# Nanobody substitutions at the interface with a Nitrospirota ATP-binding protein

The target was an ATP-binding protein from Nitrospirota, or possibly one domain of it.

Target sequence: MKETLLEIPSHPKYLSVVRSVIKKLCEIFNVEDSITEDLKLAVDEACTNIIRHAYRDDFTRKISIRLRVSRRRFQAIIEDDGEQTPEQALRGRDLDDVRPGGLGMHFIKKTFDEVRYERHKDINRLTLSREL

Starting nanobody, numbered sequentially: QVQLQESGGGLVQAGGSLRLSCVASGRQDEYDRMVWFRQAPGKERKFVAAIQRRLIIAAESVKGRFTISRDNAKNTVHLQMNSLKPEDTAVYYCHSYDRWDFDEYWGKGTQVTVSS

Structure prediction before any mutation:
């Protein structure tokens, strides 16, 4: 399986690099522009969650992002060595009960039809998959 | 660094409509999330609707009645509120995230009063 691997510093200013790579990969596989924009936002939100919660705004860490794109499928595998995300945060809250900081997972789940989170030893892995 | 100013609140009878606006000034990023919250007297601030890029999320209590939209040319977010109920009476606040440094910004709010 062919994939593109990025490693970025855990600082929000580098998220635009991730979005640009996703844009280019989606162009190569002729993914519709509206879907491409949704994918860029959702992966951006996932990386933001890592910076804010797994790393507690420690901007000196790294995020590993593997992107697998074909005409039929988009998959992002995002890894960090920060704190594990609690299961309740992965589920999200009812929108009638959400606080300002709790909206990111709702945007992610609106875009991807599979959201899988695993922890192995000291590595957290978030796998985001959708049909195209 | 970001200032948010709401407008469009007022007094309206049940079943009526209002259109709220939130104008953002200062540093803007196309990936900033713009959110409307509301707070009834003595209650917690509650989520109403959010827009980020082209994606929209709304609370179940307002789905189908309220529509959030964004005018990027004017750095303005709107909340079109239709079929208003007395339960919608609240101060409505505009909220944004700065995607560059994760700072949050709030407007001063605009009062919406729905009379029966």
């Amino acid at each position: 399986m062919k994939e593109t691997l990025l490693e970025i510093p855990s600082h929000p200013k580098y998220l635009s690099v991730v979005r640009s790579v996703i844009k280019k990969l989606c162009e190569i596989f002729n993914v519709e522009d509206s879907i491409t924009e949704d994918l860029k936002l959702a992966v951006d939100e996932a990386c933001t969650n890592i910076i804010r919660h797994a790393y507690r705004d420690d901007f000196t860490r790294k995020i590993s992002i593997r992107l697998r794109v074909s005409r039929r499928r988009f998959q992002a595998i995002i890894e960090d060595d920060g704190e594990q995300t609690p299961e309740q945060a992965l589920r999200g809250r009812d929108l009638d009960d959400v606080r300002p900081g709790g909206l990111g997972m709702h945007f992610i789940k609106k875009t991807f039809d599979e959201v899988r989170y695993e922890r192995h030893k000291d590595i957290n892995r978030l796998t985001l998959s959708r049909e195209l | 660094q970001v200032q948010l100013q709401e407008s469009g609140g007022g007094l309206v009878q049940a079943g009526g409509s209002l259109r709220l606006s939130c104008v953002a000034s200062g540093r803007q990023d196309e990936y900033d999330r713009m959110v409307w919250f509301r707070q009834a007297p003595g209650k917690e601030r509650k989520f109403v609707a959010a827009i980020q890029r082209r994606l929209i999320i709304a609370a179940e209590s307002v789905k189908g009645r309220f529509t959030i939209s964004r005018d990027n040319a004017k750095n303005t977010v709107h909340l079109q509120m239709n079929s208003l109920k007395p339960e919608d009476t609240a101060v409505y606040y505009c909220h944004s995230y700065d995607r560059w440094d994760f700072d949050e910004y709030w407007g001063k709010g605009t009062q919406v009063t729905v009379s029966s």

All structures and binding effects described here came from computation, and none was measured.

## Contacts across the CDR loops

The first mutant combined I57P in CDR2 with R99D in CDR3 and was computed to be strongly unfavorable. In the starting design, which served as the template, Ile57 lay against target Leu95, His106, Phe107 and Lys110. Binder Arg99 formed salt bridges with target Asp44 and Glu45 and a hydrogen bond with Thr48. The mutant could not be placed reliably on the target. Aspartate would probably be repelled by the acidic pair, and proline could distort CDR2, but the two effects were not separable.

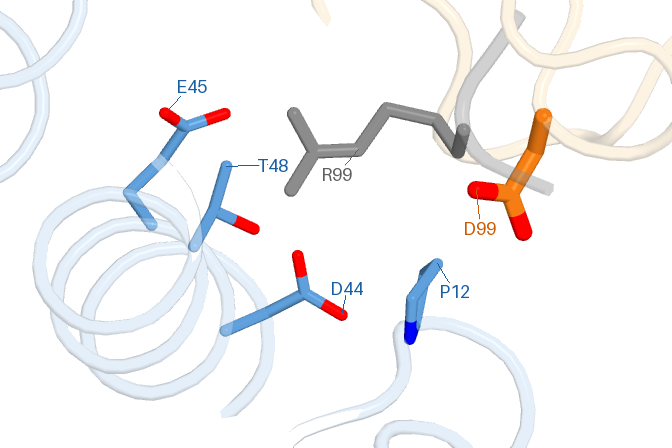
R99D near target Asp44, Glu45 and Thr48, with the mutant laid onto the template's pose (old side chain gray, new one orange, target residues blue). Here and below, any dashes link polar atoms that lie close in one sampled model; a bond that most other predictions lack is treated as absent in the text.

Y31Q with R33M, both in CDR1, was computed to be neutral, leaving the template unchanged. Gln31 kept the tyrosine's contacts with target Glu37 and Leu41 but not those with Arg19 and Lys40. Met33 gave up the arginine's salt bridge to target Glu45 while still lying against Leu103 and Phe107. Nonpolar contact may have been enough here, perhaps helped by a new contact between binder Ala50 and target Phe107.

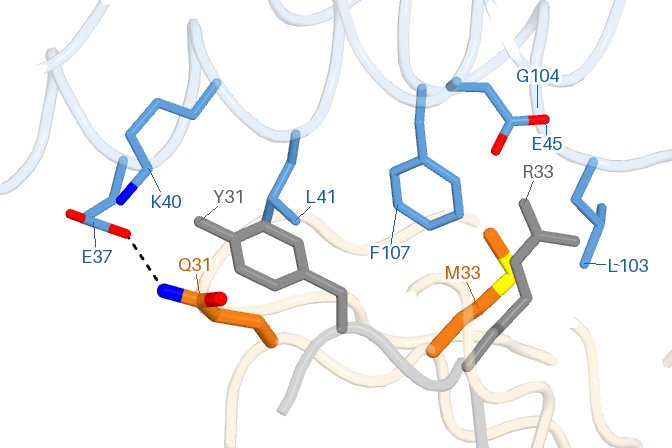
Y31Q and R33M among target Glu37, Leu41, Glu45, Leu103 and Phe107.

A favorable effect was computed for E30P in CDR1 together with Y97F in CDR3, and this mutant became the template. Position 30 made no persistent contact as either residue. Tyr97 had made none either, whereas Phe97 rested against target Thr48 and Arg52. Removing the hydroxyl may have let the ring settle there, although stiffening of CDR1 by proline could also have contributed.

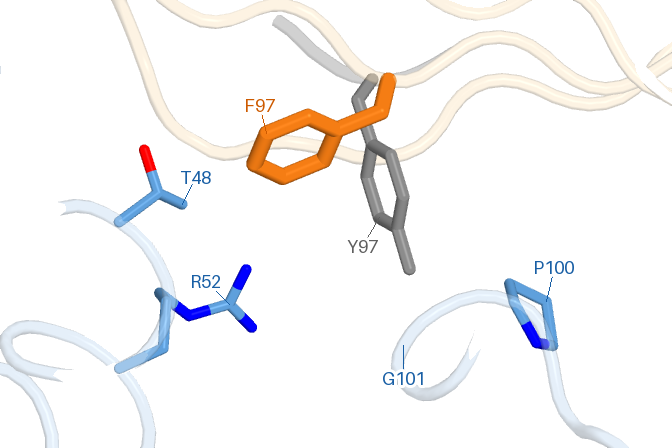
Y97F beside target Thr48 and Arg52.

## The CDR2 loop

The CDR2 pair A50V and A58T was computed to be unfavorable. Ala50 had touched target Phe107, but Val50 met Leu103 instead, and binder Arg33 and Gln52 also lost contact with Phe107. Position 58 only grazed target Leu95 before and after. The shift suggested that a branched side chain at 50 crowded the neighborhood of the aromatic ring.

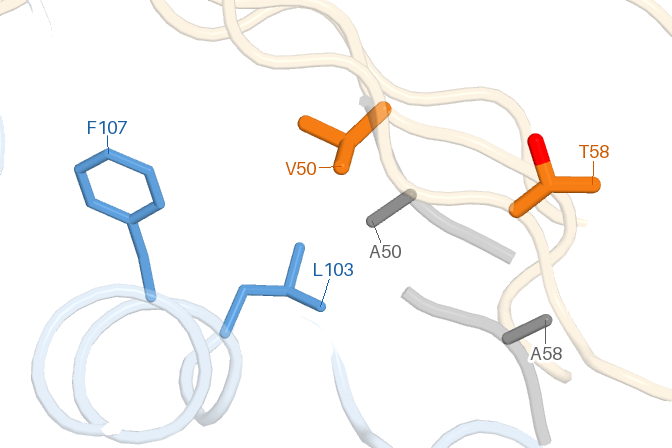
A50V and A58T, shown with target Leu103 and Phe107.

Combining L55V with A59I, also in CDR2, gave a mutant computed to be unfavorable. Val55 kept the leucine's contact with target Phe107 and added Lys110, while Ile59 pressed on target Leu95, which alanine had scarcely reached. Binder Arg99 lost a hydrogen bond to the backbone of target Asp44, but the local gains left the outcome largely unexplained.

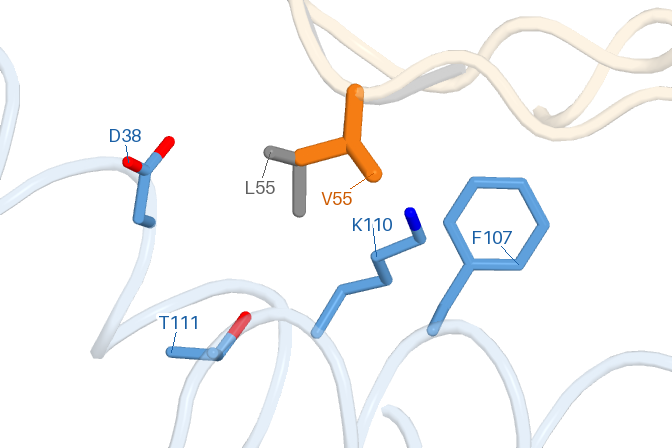
L55V near target Asp38, Phe107 and Lys110.

## The CDR1 and CDR3 side chains

For Y31T with F102I in CDR3, the computed effect was negligible, and the template was retained. Thr31 stayed against target Leu41 without the tyrosine's hydrogen bond to Glu37. Phe102 had covered target Pro12, Thr48, Ile51 and Arg52, whereas Ile102 merely brushed Arg52. Binder Arg99 also lost its salt bridge to target Glu45. The contacts did not explain why these losses cost so little.

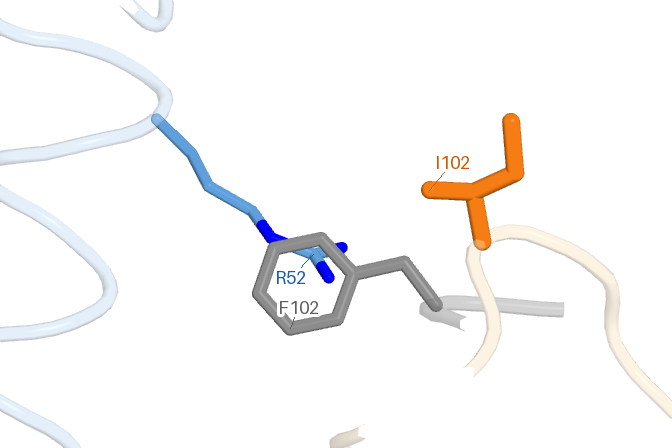
F102I beside target Arg52, with the template laid onto the mutant's pose.

Y31T paired instead with W100S in CDR3 was computed to be favorable, and both substitutions entered the template. Thr31 again kept target Leu41 and gave up Glu37. Trp100 had only skimmed target Pro12, as did Ser100. Neither large aromatic side chain therefore seemed necessary, although no new contact accounted for the gain.

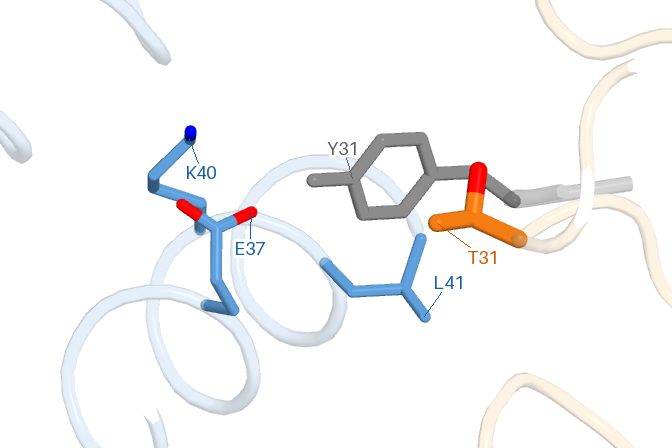
Y31T near target Glu37, Lys40 and Leu41.

## The surface around target Phe107

The single CDR2 substitution Q52L was computed to be favorable and was carried forward. Gln52 had contacted only target Phe107 in the template, while Leu52 also reached Leu41 and Glu45. A nonpolar side chain probably suited the space between the target's leucine and phenylalanine better than an amide, which is costly to bury without hydrogen bonds. The gain came even though binder Arg99 lost its salt bridge to target Glu45 and approached the like-charged Arg19.

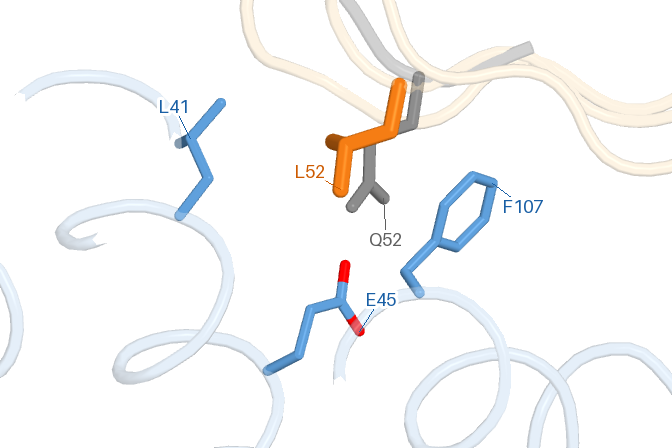
Q52L among target Leu41, Glu45 and Phe107.

L55I alone made no appreciable computed difference and was not adopted. Ile55 added target Asp38 and Lys110 to the leucine's contact with Phe107, while binder Arg33 lost contact with target Leu103. The two isomers apparently served about equally well, and touching more residues did not in itself bring a benefit.

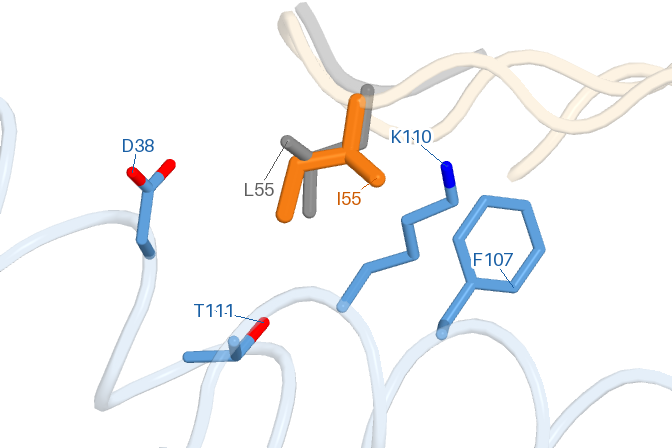
L55I near target Asp38, Phe107 and Lys110.

A mutant carrying A50V and I57G was computed to be highly unfavorable. Val50 once more exchanged target Phe107 for Leu103. Gly57, lacking a side chain, kept none of the isoleucine's contacts with target His106, Phe107 and Lys110, and binder Thr31 and Val35 also lost their partners. Crowding at 50 and an unfilled space at 57 may both have loosened the fit.

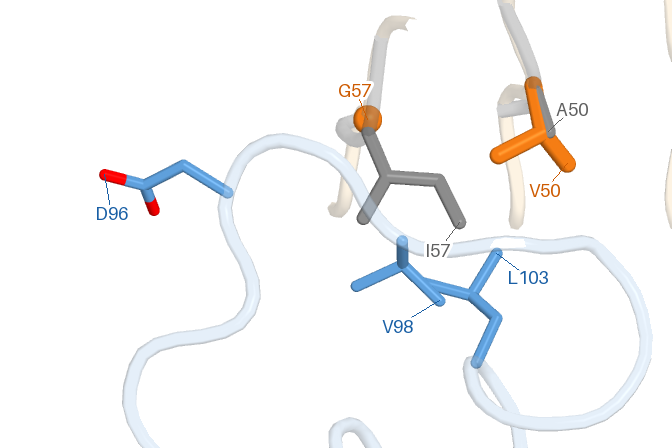
A50V and I57G with target Asp96, Val98 and Leu103, with the template laid onto the mutant's pose.

## The nonpolar contacts of CDR2 and CDR3

The computed effect of I57T with F102S was strongly unfavorable. Thr57 held only target Phe107, losing His106 and Lys110. Phe102 had spanned target Pro12, Leu15, Thr48, Ile51 and Arg52, of which serine retained only Pro12. Smaller polar residues probably left both surfaces poorly covered. Since a mutant containing F102I had been tolerated, the loss of the ring could not be assumed to be the cause.

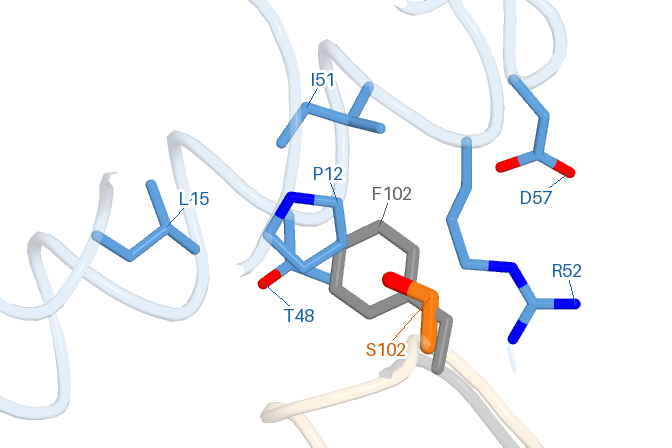
F102S near target Pro12, Leu15, Thr48, Ile51 and Arg52.

I51M in CDR2 and H95V in CDR3 were together computed to be very unfavorable. Position 51 hardly touched target Phe107 in either form. His95 had rested on target Pro100, a contact valine did not maintain, and binder Glu104 lost a salt bridge to target Arg52. These changes seemed modest for so large an effect, so altered packing within the nanobody may have contributed.

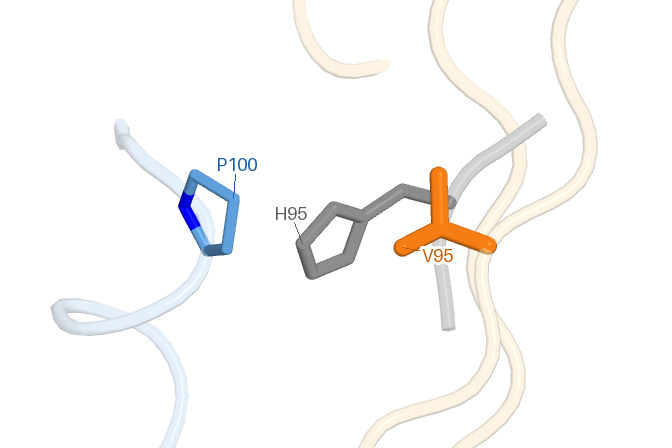
H95V beside target Pro100.

## The binder's arginines and the acidic residues

R33M with R53H in CDR2 was computed to be unfavorable. Met33 kept target Leu103 and Phe107 but lost the arginine's salt bridge to Glu45 and its hydrogen bond to the Pro100 backbone. His53 remained against target Glu37 and Leu41 without the arginine's bonds to Asp38 and the Ser34 backbone. R33M had been tolerated in an earlier mutant, so the cost may have reflected its new partner or the changed template.

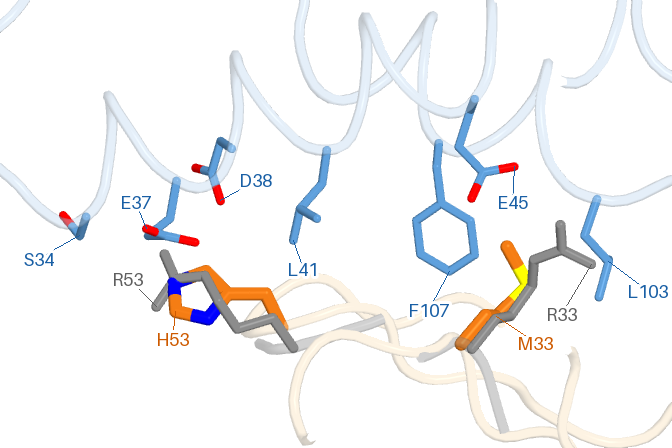
R33M and R53H among target Ser34, Glu37, Asp38, Glu45 and Phe107.

When R53G was combined with I57L, the result was computed to be favorable, and this mutant replaced the template. Gly53 gave up the arginine's polar bonds and only brushed target Leu41, while binder Leu55 gained contact with target Asp38. Leu57 kept target His106 and Phe107 but not Lys110. The bonds of Arg53 were thus dispensable in this setting. Glycine may have relaxed the loop, or leucine may have fitted the target helix better.

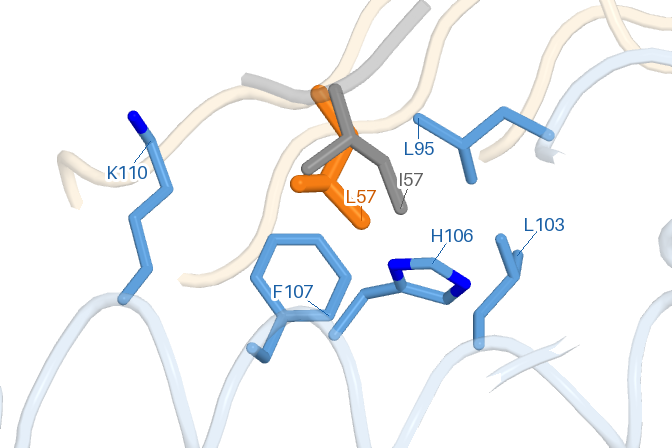
I57L near target His106, Phe107 and Lys110.

R33I together with L57V was computed to be markedly unfavorable. Ile33 touched target Glu45, Leu103 and Phe107 but could form neither the salt bridge nor the hydrogen bond to the Pro100 backbone. The shorter Val57 lay against target Phe107 and Lys110 and no longer reached His106. Either loss could have been responsible.

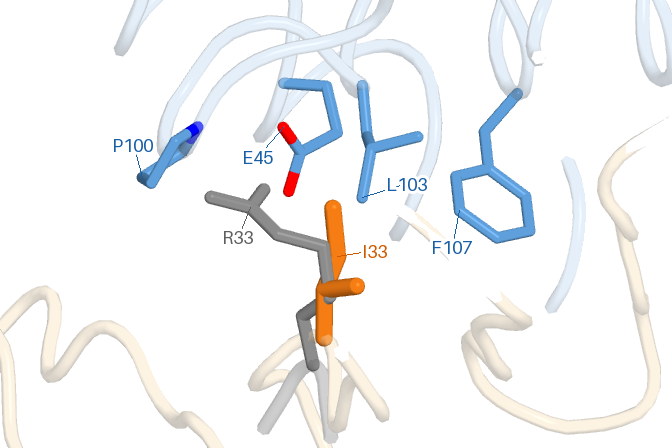
R33I among target Glu45, Pro100, Leu103 and Phe107.

## The interface as a whole

The best design carried E30P, Y31T, Q52L, R53G, I57L, Y97F and W100S. It had a confidently predicted interface and was computed to be far more favorable than the starting nanobody.

Final sequence: QVQLQESGGGLVQAGGSLRLSCVASGRQDPTDRMVWFRQAPGKERKFVAAILGRLILAAESVKGRFTISRDNAKNTVHLQMNSLKPEDTAVYYCHSFDRSDFDEYWGKGTQVTVSS

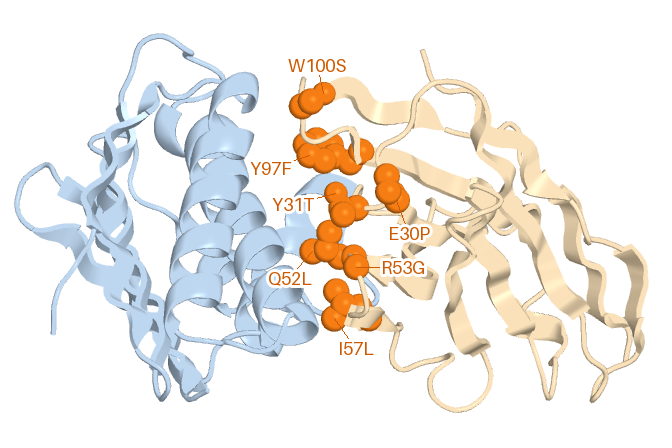
The final complex, with the target pale blue, the binder pale orange and side chains differing from the start as orange spheres.

The predictions favored a nonpolar cluster around target Phe107, formed by binder Ala50, Leu52, Leu55 and Leu57. Leucine at 52 was the only gain traced to a single substitution. Position 55 accepted leucine or isoleucine, and 57 appeared to need a side chain of that size, able to reach target His106. Binder Phe97 and Phe102 covered the region around target Thr48, while framework Phe37, Phe47 and Trp106, with His95 of CDR3, lay along the target's Leu95 to Leu103 stretch.

Positive charge was retained opposite the target's acidic residues, with binder Arg33 facing Glu45, Arg54 facing Asp38 and Arg99 facing Asp44. Small residues sufficed at binder positions 31, 53 and 100. The predictions argued against proline, glycine, threonine or valine at 57, valine at 50 or 95, aspartate at 99, serine at 102 and isoleucine at 33, although each was tested only alongside another substitution.